Target, a bacterial PilZ domain-containing protein: MKEKGKATAGYDKNKIIRQVFRLPIDERDNVSIKINGASYDVINIGTNGVGLLIDSDVPFSVDQPLPSIELHLDKDLLKLKGRVVHVSPREFQLICGIEFITPSKKDAEKIMQFLRRHRESLFGEI

Starting design, a 65-residue minibinder: SEEEERKEARRVALALFDILLELEVKEIVGEGDSDEIERKKEMIYDALASGDLEDMKEALEILQQ

Modelled complex:
């Protein structure tokens, strides 16, 4: 986090924009997601959300509510609610950021345990 | 040795990462002091971004008190 004086007068504590850890996901990680019955590619996951790589014609919009998210993490299936917080272009596709809305403690802990099981990928082979 | 220092740095980084995840869960479920959680998370991010063993060990020591 920046120093308070350098965060400027515009720093808004009610809008907590945290640099939340996001684990990069590849095909070896056992992760899948369905949103309103459609499957999408997960490219990263953190405790409060996921990043997706989606086709340019998928109609996700910033602030769009997502009432039915099914997230599969290894053996766990989580049913979550979320909101689209970011959509940006990347070559011929879009990167879509999703924030989970009020996940239960049980679900948050399942995500944490998944991240702990898979965190080795952050440090590479030693 | 350099190999032993690299193994120690990895061990310390992983420990910091586990604390970060626990802090994030506390934040999500609304447990604990939110200002203290944010300060601790920033300390962890700064230490990990440095990649310096001494900085990371200092952060870990503080966070384990």
């Amino acid at each position: 986090m920046k120093e308070k004086g350098k965060a400027t007068a515009g720093y808004d504590k009610n809008k907590i924009i945290r640099q939340v850890f996001r684990l990069p996901i590849d095909e070896r990680d056992n992760v899948s997601i369905k949103i309103n019955g459609a499957s999408y590619d997960v490219i990263n996951i953190g405790t409060n959300g996921v990043g997706l790589l989606i086709d340019s014609d998928v109609p996700f919009s910033v602030d769009q509510p997502l009432p039915s998210i099914e997230l599969h993490l290894d053996k766990d299936l989580l049913k979550l609610k979320g909101r689209v917080v970011h959509v940006s272009p990347r070559e011929f596709q879009l990167i879509c950021g999703i924030e989970f809305i009020t996940p239960s403690k049980k679900d948050a802990e399942k995500i944490m345990q998944f991240l702990r099981r898979h965190r080795e990928s952050l440090f590479g082979e030693i | 040795s350099e190999e032993e220092e690299r193994k120690e740095a990895r061990r310390v980084a992983l420990a910091l990462f586990d604390i970060l995840l626990e802090l994030e869960v506390k934040e999500i479920v609304g447990e604990g002091d939110s200002d203290e959680i944010e300060r601790k998370k920033e300390m962890i991010y700064d230490a990990l971004a440095s990649g310096d063993l001494e900085d990371m060990k200092e952060a870990l020591e503080i966070l384990q008190q």

The site combined a helical stretch of the target, including Ala108, Met112, Leu115, Arg116 and Arg119, with loops bearing Val20, Phe21, Thr47 and Phe123. The binder laid its first helix across this surface, with Leu14, Phe17, Leu21, Val25 and Ile28 supplying nonpolar contacts and Arg10, Asp18, Glu24 and the adjoining loop's Glu31 supplying polar ones. All structures and effects on binding were computed, not measured. Each mutant carried substitutions in the incumbent, the best binder design up to that point, and was compared with it.

## Mutant 1: Glu24 to Tyr

With Glu24 to Tyr, the binder was predicted to bind the target far less avidly. Glutamate had touched the target's Val20 and hydrogen-bonded to Thr47 and the Phe21 backbone. Tyrosine bonded to the Thr47 backbone and reached Ala108, but gave up Val20 and Phe21, while binder Ile28 lost the target's Thr47 and Asn48. The ring probably fitted this polar spot poorly and disturbed its neighbors.

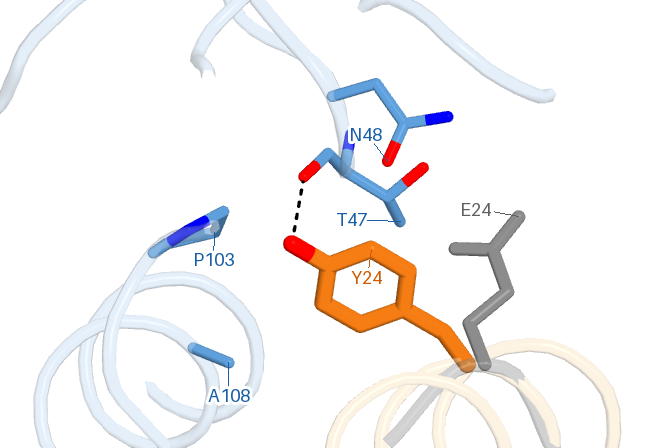
Glu24 to Tyr near target Thr47, Asn48, Pro103 and Ala108, with the old binder laid onto the new pose, the old side chain gray, the new one orange and target residues blue. In every panel, a dashed line is a polar contact in that particular model; a bond that most other predictions lack is treated as absent in the text.

## Mutant 2: Positions 24, 27, 42 and 45

In this binder, Glu24 to Ile, Glu27 to Ile, Glu42 to Asp and Tyr45 to Phe sharply reduced predicted binding. No reliable placement emerged. Isoleucine could not reproduce Glu24's side-chain hydrogen bonds, and phenylalanine lacked the hydroxyl for Tyr45's bond to the target's Gln19 backbone. Positions 27 and 42 had made no consistent contact. Lost polar anchors were a plausible cause, though none was isolated.

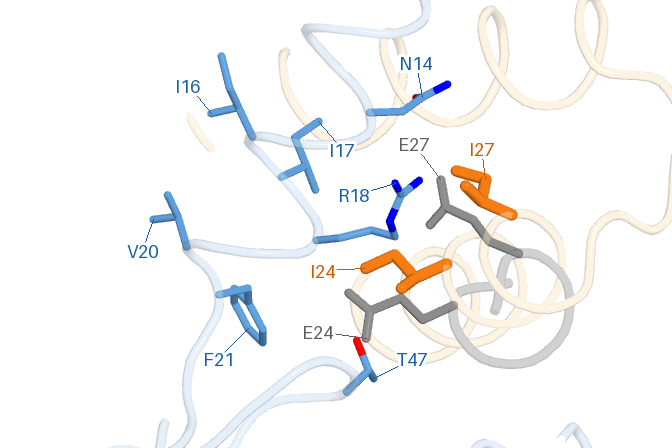
Glu24 to Ile and Glu27 to Ile, with target Ile17, Val20, Phe21 and Thr47.

## Mutant 3: Positions 10, 21, 24 and 38

Arg10 to Val, Leu21 to Trp, Glu24 to Ile and Glu38 to Trp were likely a major setback for predicted binding. The complex could not be modelled with confidence. Valine removed the charge that had paired with the target's Glu120, tryptophan added bulk where Leu21 had met the target's Met112 and Leu115, and position 24 again lost its carboxylate. Any of these might have sufficed; Glu38 had no stable contact to lose.

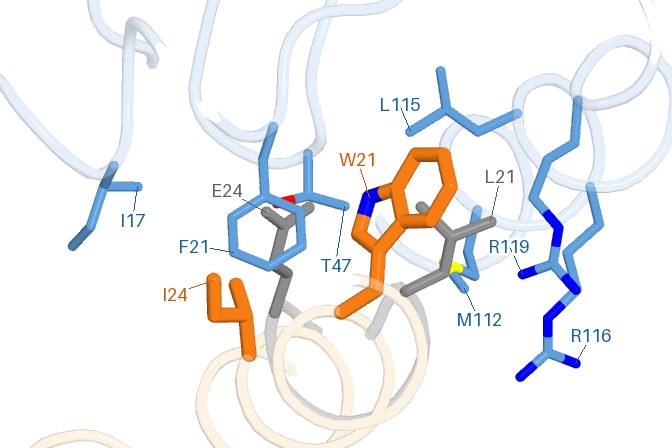
Leu21 to Trp and Glu24 to Ile, with target Phe21, Thr47, Met112 and Leu115.

## Mutant 4: Phe17 to Tyr

Bottom line on Phe17 to Tyr: improved predicted binding. The ring kept the target's Phe21 and Arg119 and now also met Leu122 and Phe123. Elsewhere, binder Glu22 gained a salt bridge to the target's Arg116, while binder Glu24 lost its bond to the Phe21 backbone. Broader aromatic packing may have helped, as no hydrogen bond from the new hydroxyl appeared. This mutant became the incumbent.

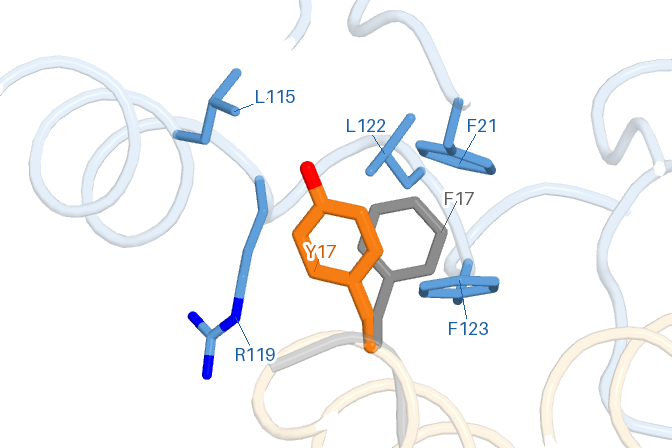
Phe17 to Tyr among target Phe21, Arg119, Leu122 and Phe123, with the old binder laid onto the new pose.

## Mutant 5: Positions 17, 18, 21 and 25

The mutant combined Tyr17 to Met, Asp18 to Glu, Leu21 to Met and Val25 to Leu; its predicted binding was greatly diminished. Its position on the target was uncertain. The substitutions removed the ring beside the target's Phe123, lengthened the acid facing Arg119 and reshaped both side chains against Met112. Preserving charge and hydrophobicity was apparently insufficient when so much of the surface changed shape.

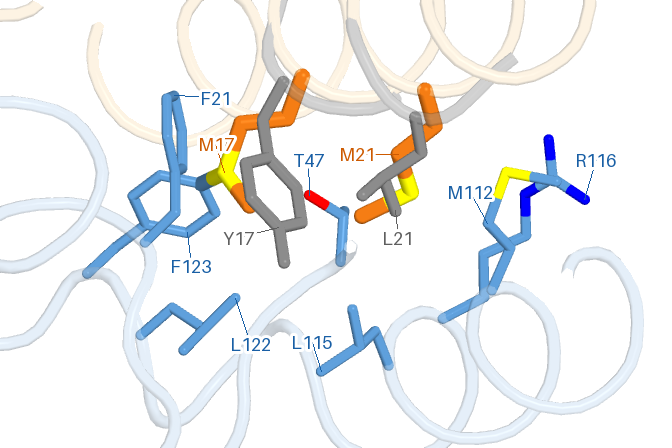
Tyr17 to Met and Leu21 to Met, with target Phe21, Met112, Leu115 and Phe123.

## Mutant 6: Glu5 to Asp

With Glu5 to Asp, the binder was expected to bind less avidly. Glutamate had no persistent partner, whereas aspartate touched the target's Ala7, so the contacts did not explain the loss. Aspartate's weaker preference for helices was one possible reason.

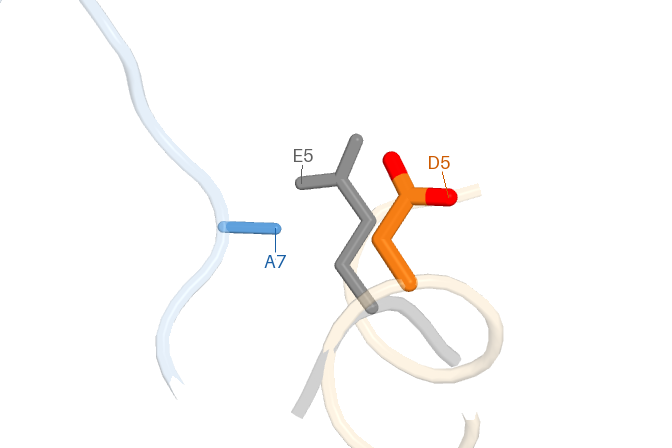
Glu5 to Asp beside target Ala7.

## Mutant 7: Leu14 to Met

In this binder, Leu14 to Met boosted predicted binding. Both side chains lay against the target's Arg119 and Phe123, so no new partner accounted for the gain. Flexible, unbranched methionine may have settled better between the arginine's aliphatic stem and the aromatic ring. Met14 joined Tyr17 in the incumbent.

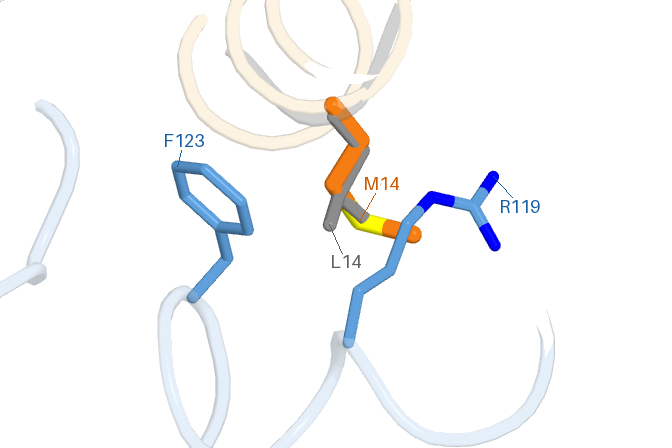
Leu14 to Met beside target Arg119 and Phe123.

## Mutant 8: Glu22 to Ala

Glu22 to Ala was likely a wash for predicted binding. Glutamate had rested against the target's Met112 and formed a salt bridge with Arg116; alanine only grazed them. That bridge appeared dispensable, perhaps because binder Asp18 also paired with Arg116. The incumbent kept Glu22.

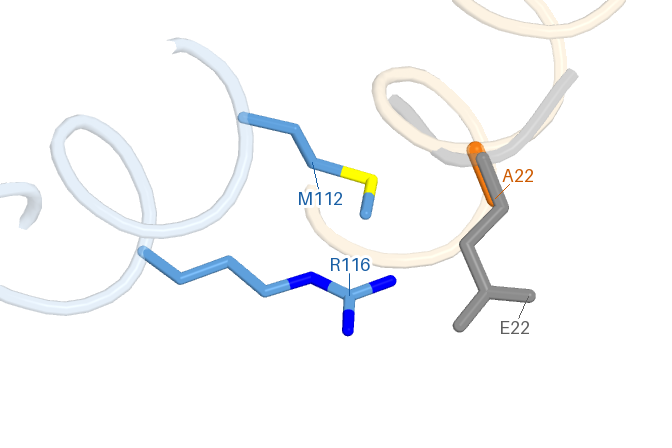
Glu22 to Ala beside target Met112 and Arg116.

## Mutant 9: Ser50 to Lys

Bottom line on Ser50 to Lys: predicted binding essentially unaffected. Serine had made no lasting contact, and the mutant gained a backbone hydrogen bond with the target's Lys13. A peripheral bond that competes with water may be worth little. The substitution was not adopted here.

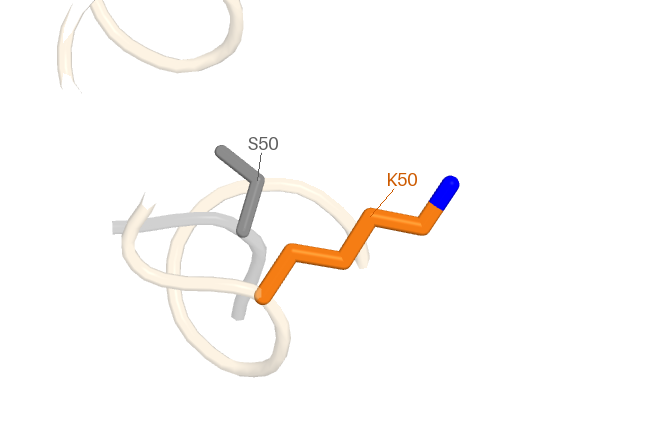
Ser50 to Lys, with no target residue close enough to be drawn.

## Mutant 10: Gly51 to Phe

The mutant carried Gly51 to Phe; its predicted binding was roughly preserved. This loop position had no regular partner, and the new ring merely brushed the target's Phe123, probably burying too little surface to matter. Gly51 stayed.

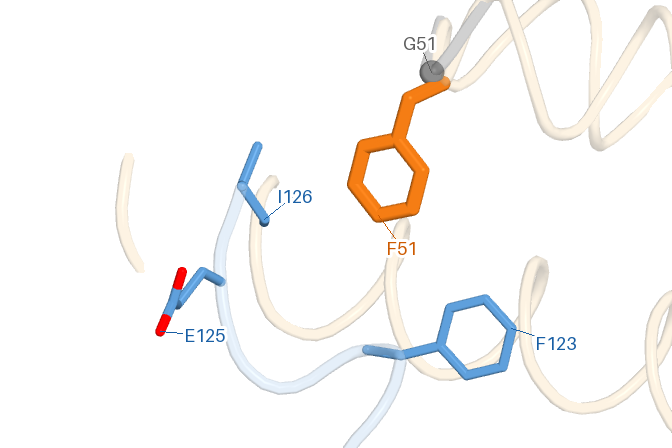
Gly51 to Phe near target Phe123, Glu125 and Ile126, with the old binder laid onto the new pose.

## Mutant 11: Positions 13, 17, 31 and 56

With Ala13 to Met, Tyr17 to Met, Glu31 to Phe and Met56 to Gln, the binder was predicted to bind much less avidly. No dependable arrangement was found. Ala13 and Tyr17 had both adjoined the target's Phe123, so one substitution may have crowded it as the other removed an aromatic partner. Phe31 also could not keep the salt bridge to the target's Lys105. Met56 had made no steady contact, and the individual effects remained unresolved.

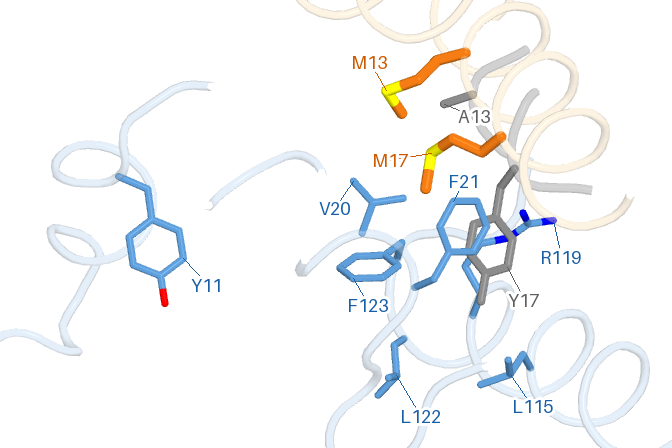
Tyr17 to Met and Ala13 to Met, with target Phe21, Arg119, Leu122 and Phe123.

## Mutant 12: Positions 14, 18, 21 and 22

In this binder, Met14 to Ala, Asp18 to Glu, Leu21 to Phe and Glu22 to Gln greatly reduced predicted binding, leaving no trustworthy pose. Alanine removed most of the side chain that had met the target's Arg119 and Phe123. Glutamate extended the acid paired with Arg116 and Arg119, and phenylalanine put a rigid ring where leucine had met Met112 and Leu115. Since position 22 had tolerated alanine, these three were the likelier causes.

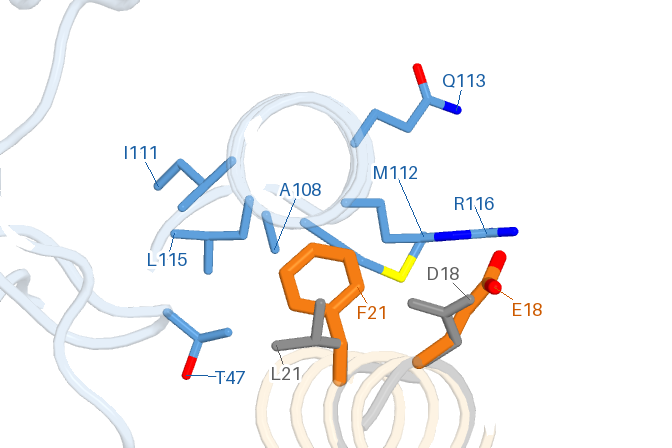
Leu21 to Phe and Asp18 to Glu near target Met112, Leu115 and Arg116, with the mutant laid onto the earlier design's pose.

## Mutant 13: Positions 17, 31, 41 and 56

Tyr17 to Phe, Glu31 to Trp, Lys41 to Arg and Met56 to Ile were likely a serious setback for predicted binding. Phe17 retained all of tyrosine's partners, showing that those contacts did not require the hydroxyl. Trp31 still touched the target's Lys105 but lost the salt bridge. Arg41 only skimmed the target's Gln19 and Val20, and Ile56 its Tyr11.

Binder Glu42 and Asp46 gained bridges to the target's Arg18, while binder Asp18 lost packing against Arg119 and binder Leu48 traded the target's Phe21 for Tyr11. The new contacts apparently did not compensate, but no single substitution could be blamed.

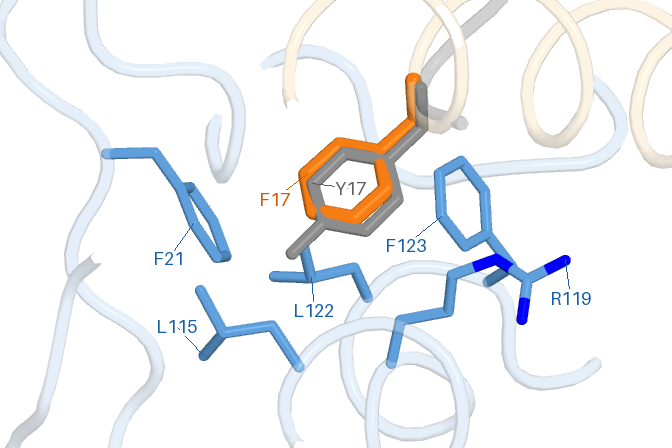
Tyr17 to Phe among target Phe21, Arg119, Leu122 and Phe123.

## Mutant 14: Positions 10, 18, 20 and 21

Bottom line on Arg10 to His, Asp18 to Glu, Leu20 to Phe and Leu21 to Asn: far poorer predicted binding. The binder could not be placed reliably. Histidine shortened the side chain that had bonded to the target's Phe123 backbone, Glu18 lengthened the acid facing the two arginines, and Phe20 added bulk beside the target's Phe21. Asparagine brought a polar amide to the target's nonpolar Met112 and Leu115, a plausible but unisolated liability.

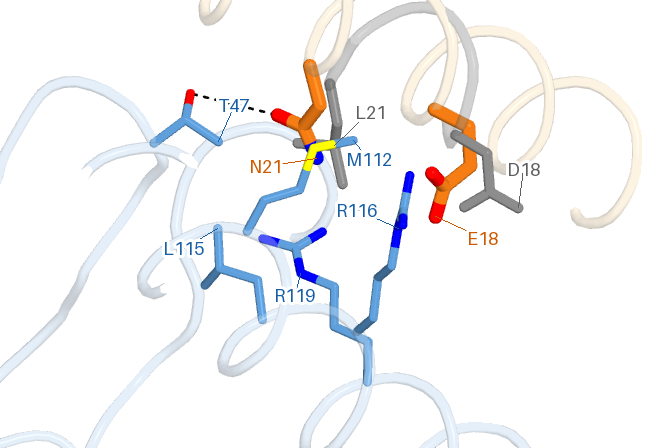
Leu21 to Asn and Asp18 to Glu, with target Met112, Leu115, Arg116 and Arg119.

## Mutant 15: Tyr45 to Leu

The mutant carried Tyr45 to Leu; its predicted binding was largely preserved. Leucine lost both the packing and the backbone hydrogen bond with the target's Gln19, but kept contact with Phe21. Nonpolar contact seemed enough here, which made the lost hydroxyl a weaker explanation for mutant 2. The incumbent retained Tyr45.

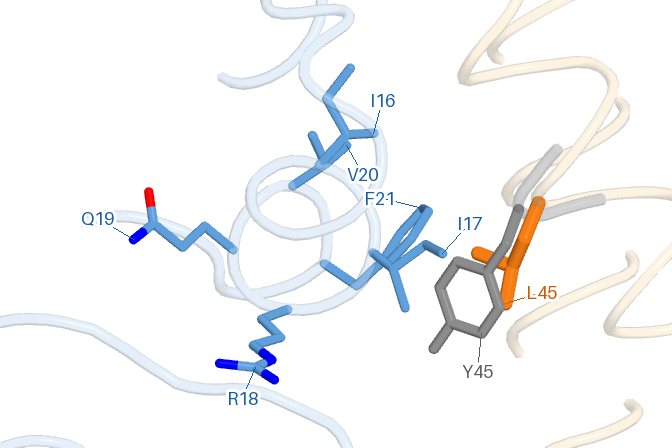
Tyr45 to Leu beside target Gln19, Val20 and Phe21.

## Mutant 16: Ile28 to Tyr

With Ile28 to Tyr, the binder was expected to bind far less avidly. Isoleucine had nestled against the target's Thr47 and Pro103. Tyrosine kept both, added Asn48 and Phe100, and hydrogen-bonded to the Phe100 backbone. The contacts thus did not explain the loss, although accommodating a long ring among these loops may have imposed strain.

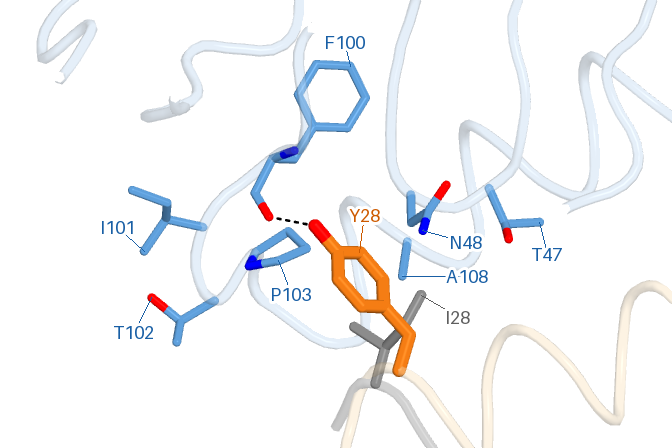
Ile28 to Tyr among target Thr47, Asn48, Phe100 and Pro103.

## Mutant 17: Leu21 to Met

In this binder, Leu21 to Met sharply reduced predicted binding. Methionine touched the same target residues, Met112, Leu115 and Arg116, and binder Ala49 even gained the target's Ile17. With no contact lost, leucine's branched shape was the suspected advantage. That reading also fitted the earlier mutants carrying Trp, Met, Phe or Asn here. The exchange that had helped at position 14 did not transfer to position 21.

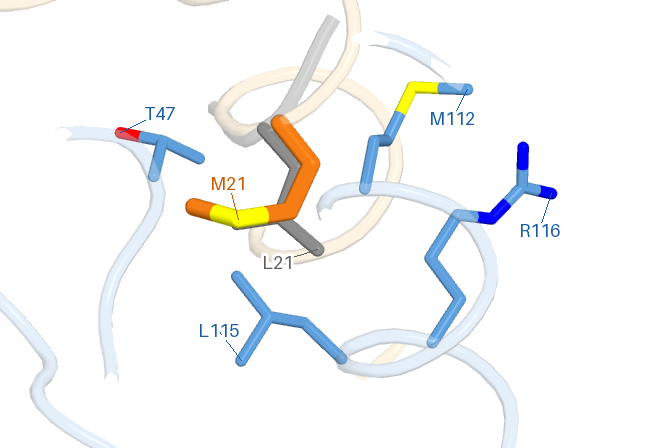
Leu21 to Met near target Thr47, Met112, Leu115 and Arg116.

## Mutant 18: Positions 20, 26, 45 and 50

Leu20 to Lys, Lys26 to Met, Tyr45 to Met and Ser50 to Lys were likely an improvement in predicted binding. The pose shifted. Lys20 left the target's Phe21 to lie against Val20 and hydrogen-bond to its backbone, using both its aliphatic stem and its polar character. Met45 exchanged the target's Gln19 for Val20 while keeping Phe21. Met26 made no consistent contact, and Lys50 only grazed the target's Glu3.

Binder Arg10 regained its bridge to the target's Glu120, binder Leu48 gained the target's Ile17 and Val20, and both Leu48 and Tyr17 lost Phe21. A better seat around the target's Val20 may have helped. Lys50 alone had been neutral, and credit could not be divided among the rest. All four entered the incumbent.

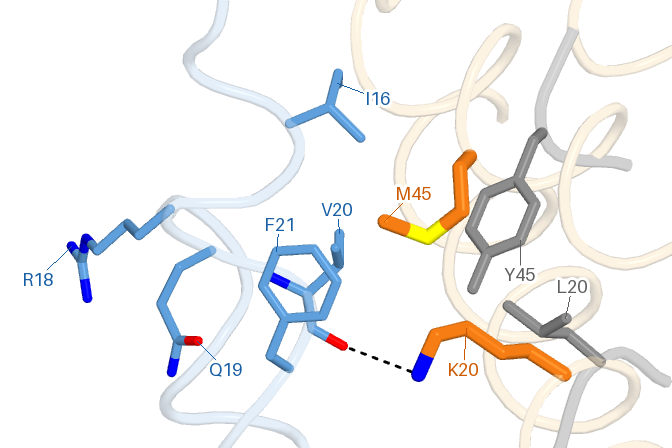
Tyr45 to Met and Leu20 to Lys, with target Gln19, Val20 and Phe21.

## Mutant 19: Glu22 to Trp

Bottom line on Glu22 to Trp: poorer predicted binding. Both residues touched the target's Met112, but the pose moved. Binder Tyr17 and Leu48 returned to the target's Phe21, while Lys20 lost its bond to the Val20 backbone, Met45 lost Val20 and Leu48 lost Ile17. Since alanine had been tolerated here, added bulk was a likelier cause than lost charge. Glu22 stayed.

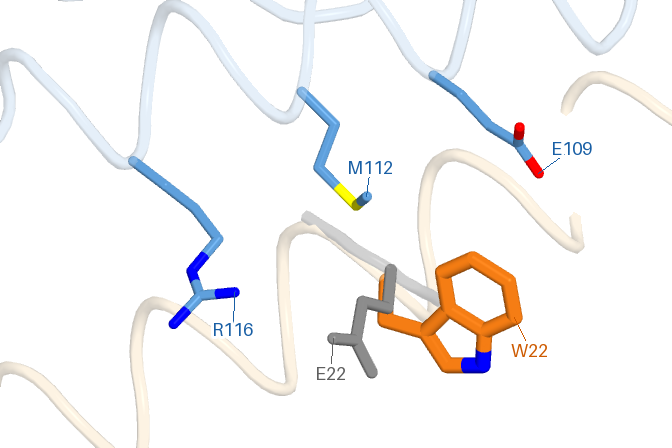
Glu22 to Trp near target Glu109, Met112 and Arg116.

## The resulting design

Mutant 18 was the best overall: SEEEERKEARRVAMALYDIKLELEVMEIVGEGDSDEIERKKEMIMDALAKGDLEDMKEALEILQQ

It carried Leu14 to Met, Phe17 to Tyr, Leu20 to Lys, Lys26 to Met, Tyr45 to Met and Ser50 to Lys. Its interface was modelled with confidence, and its predicted binding was far better than that of the starting design.

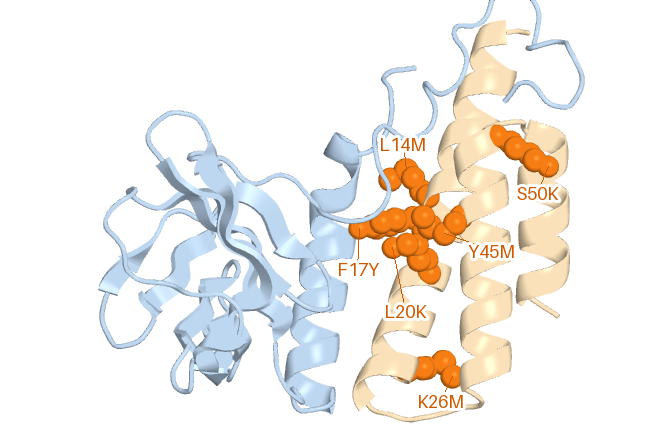
The final complex, with the target pale blue, the binder pale orange and side chains that differ from the start shown as orange spheres.

## What the target wanted

The predictions favored a binder whose first helix carried closely fitted nonpolar side chains: flexible Met14 and aromatic Tyr17 against the target's Arg119 and Phe123, branched Leu21 against Met112 and Leu115, and compact Ile28 beside Thr47 and Pro103. Binder Glu24 supplied a favored polar anchor at the target's Thr47. Lys20 and Met45 suited the target's Val20 loop, though only as part of a combination.

The best design also retained binder Val25 against the target's Ala108 and Met112, and paired binder Arg10 with target Glu120, Asp18 with Arg116 and Arg119, and Glu31 with Lys105. These four binder positions were changed only in groups, so the case for keeping them was less direct. Positions 22, 45, 50 and 51 each tolerated a substitution.

The predictions disfavored large rings at binder positions 22, 24 and 28, replacement of Leu21, aspartate at position 5, and remodelling several of the first helix's contacts at once. Overall, they favored a well-matched shape over simply adding contacts.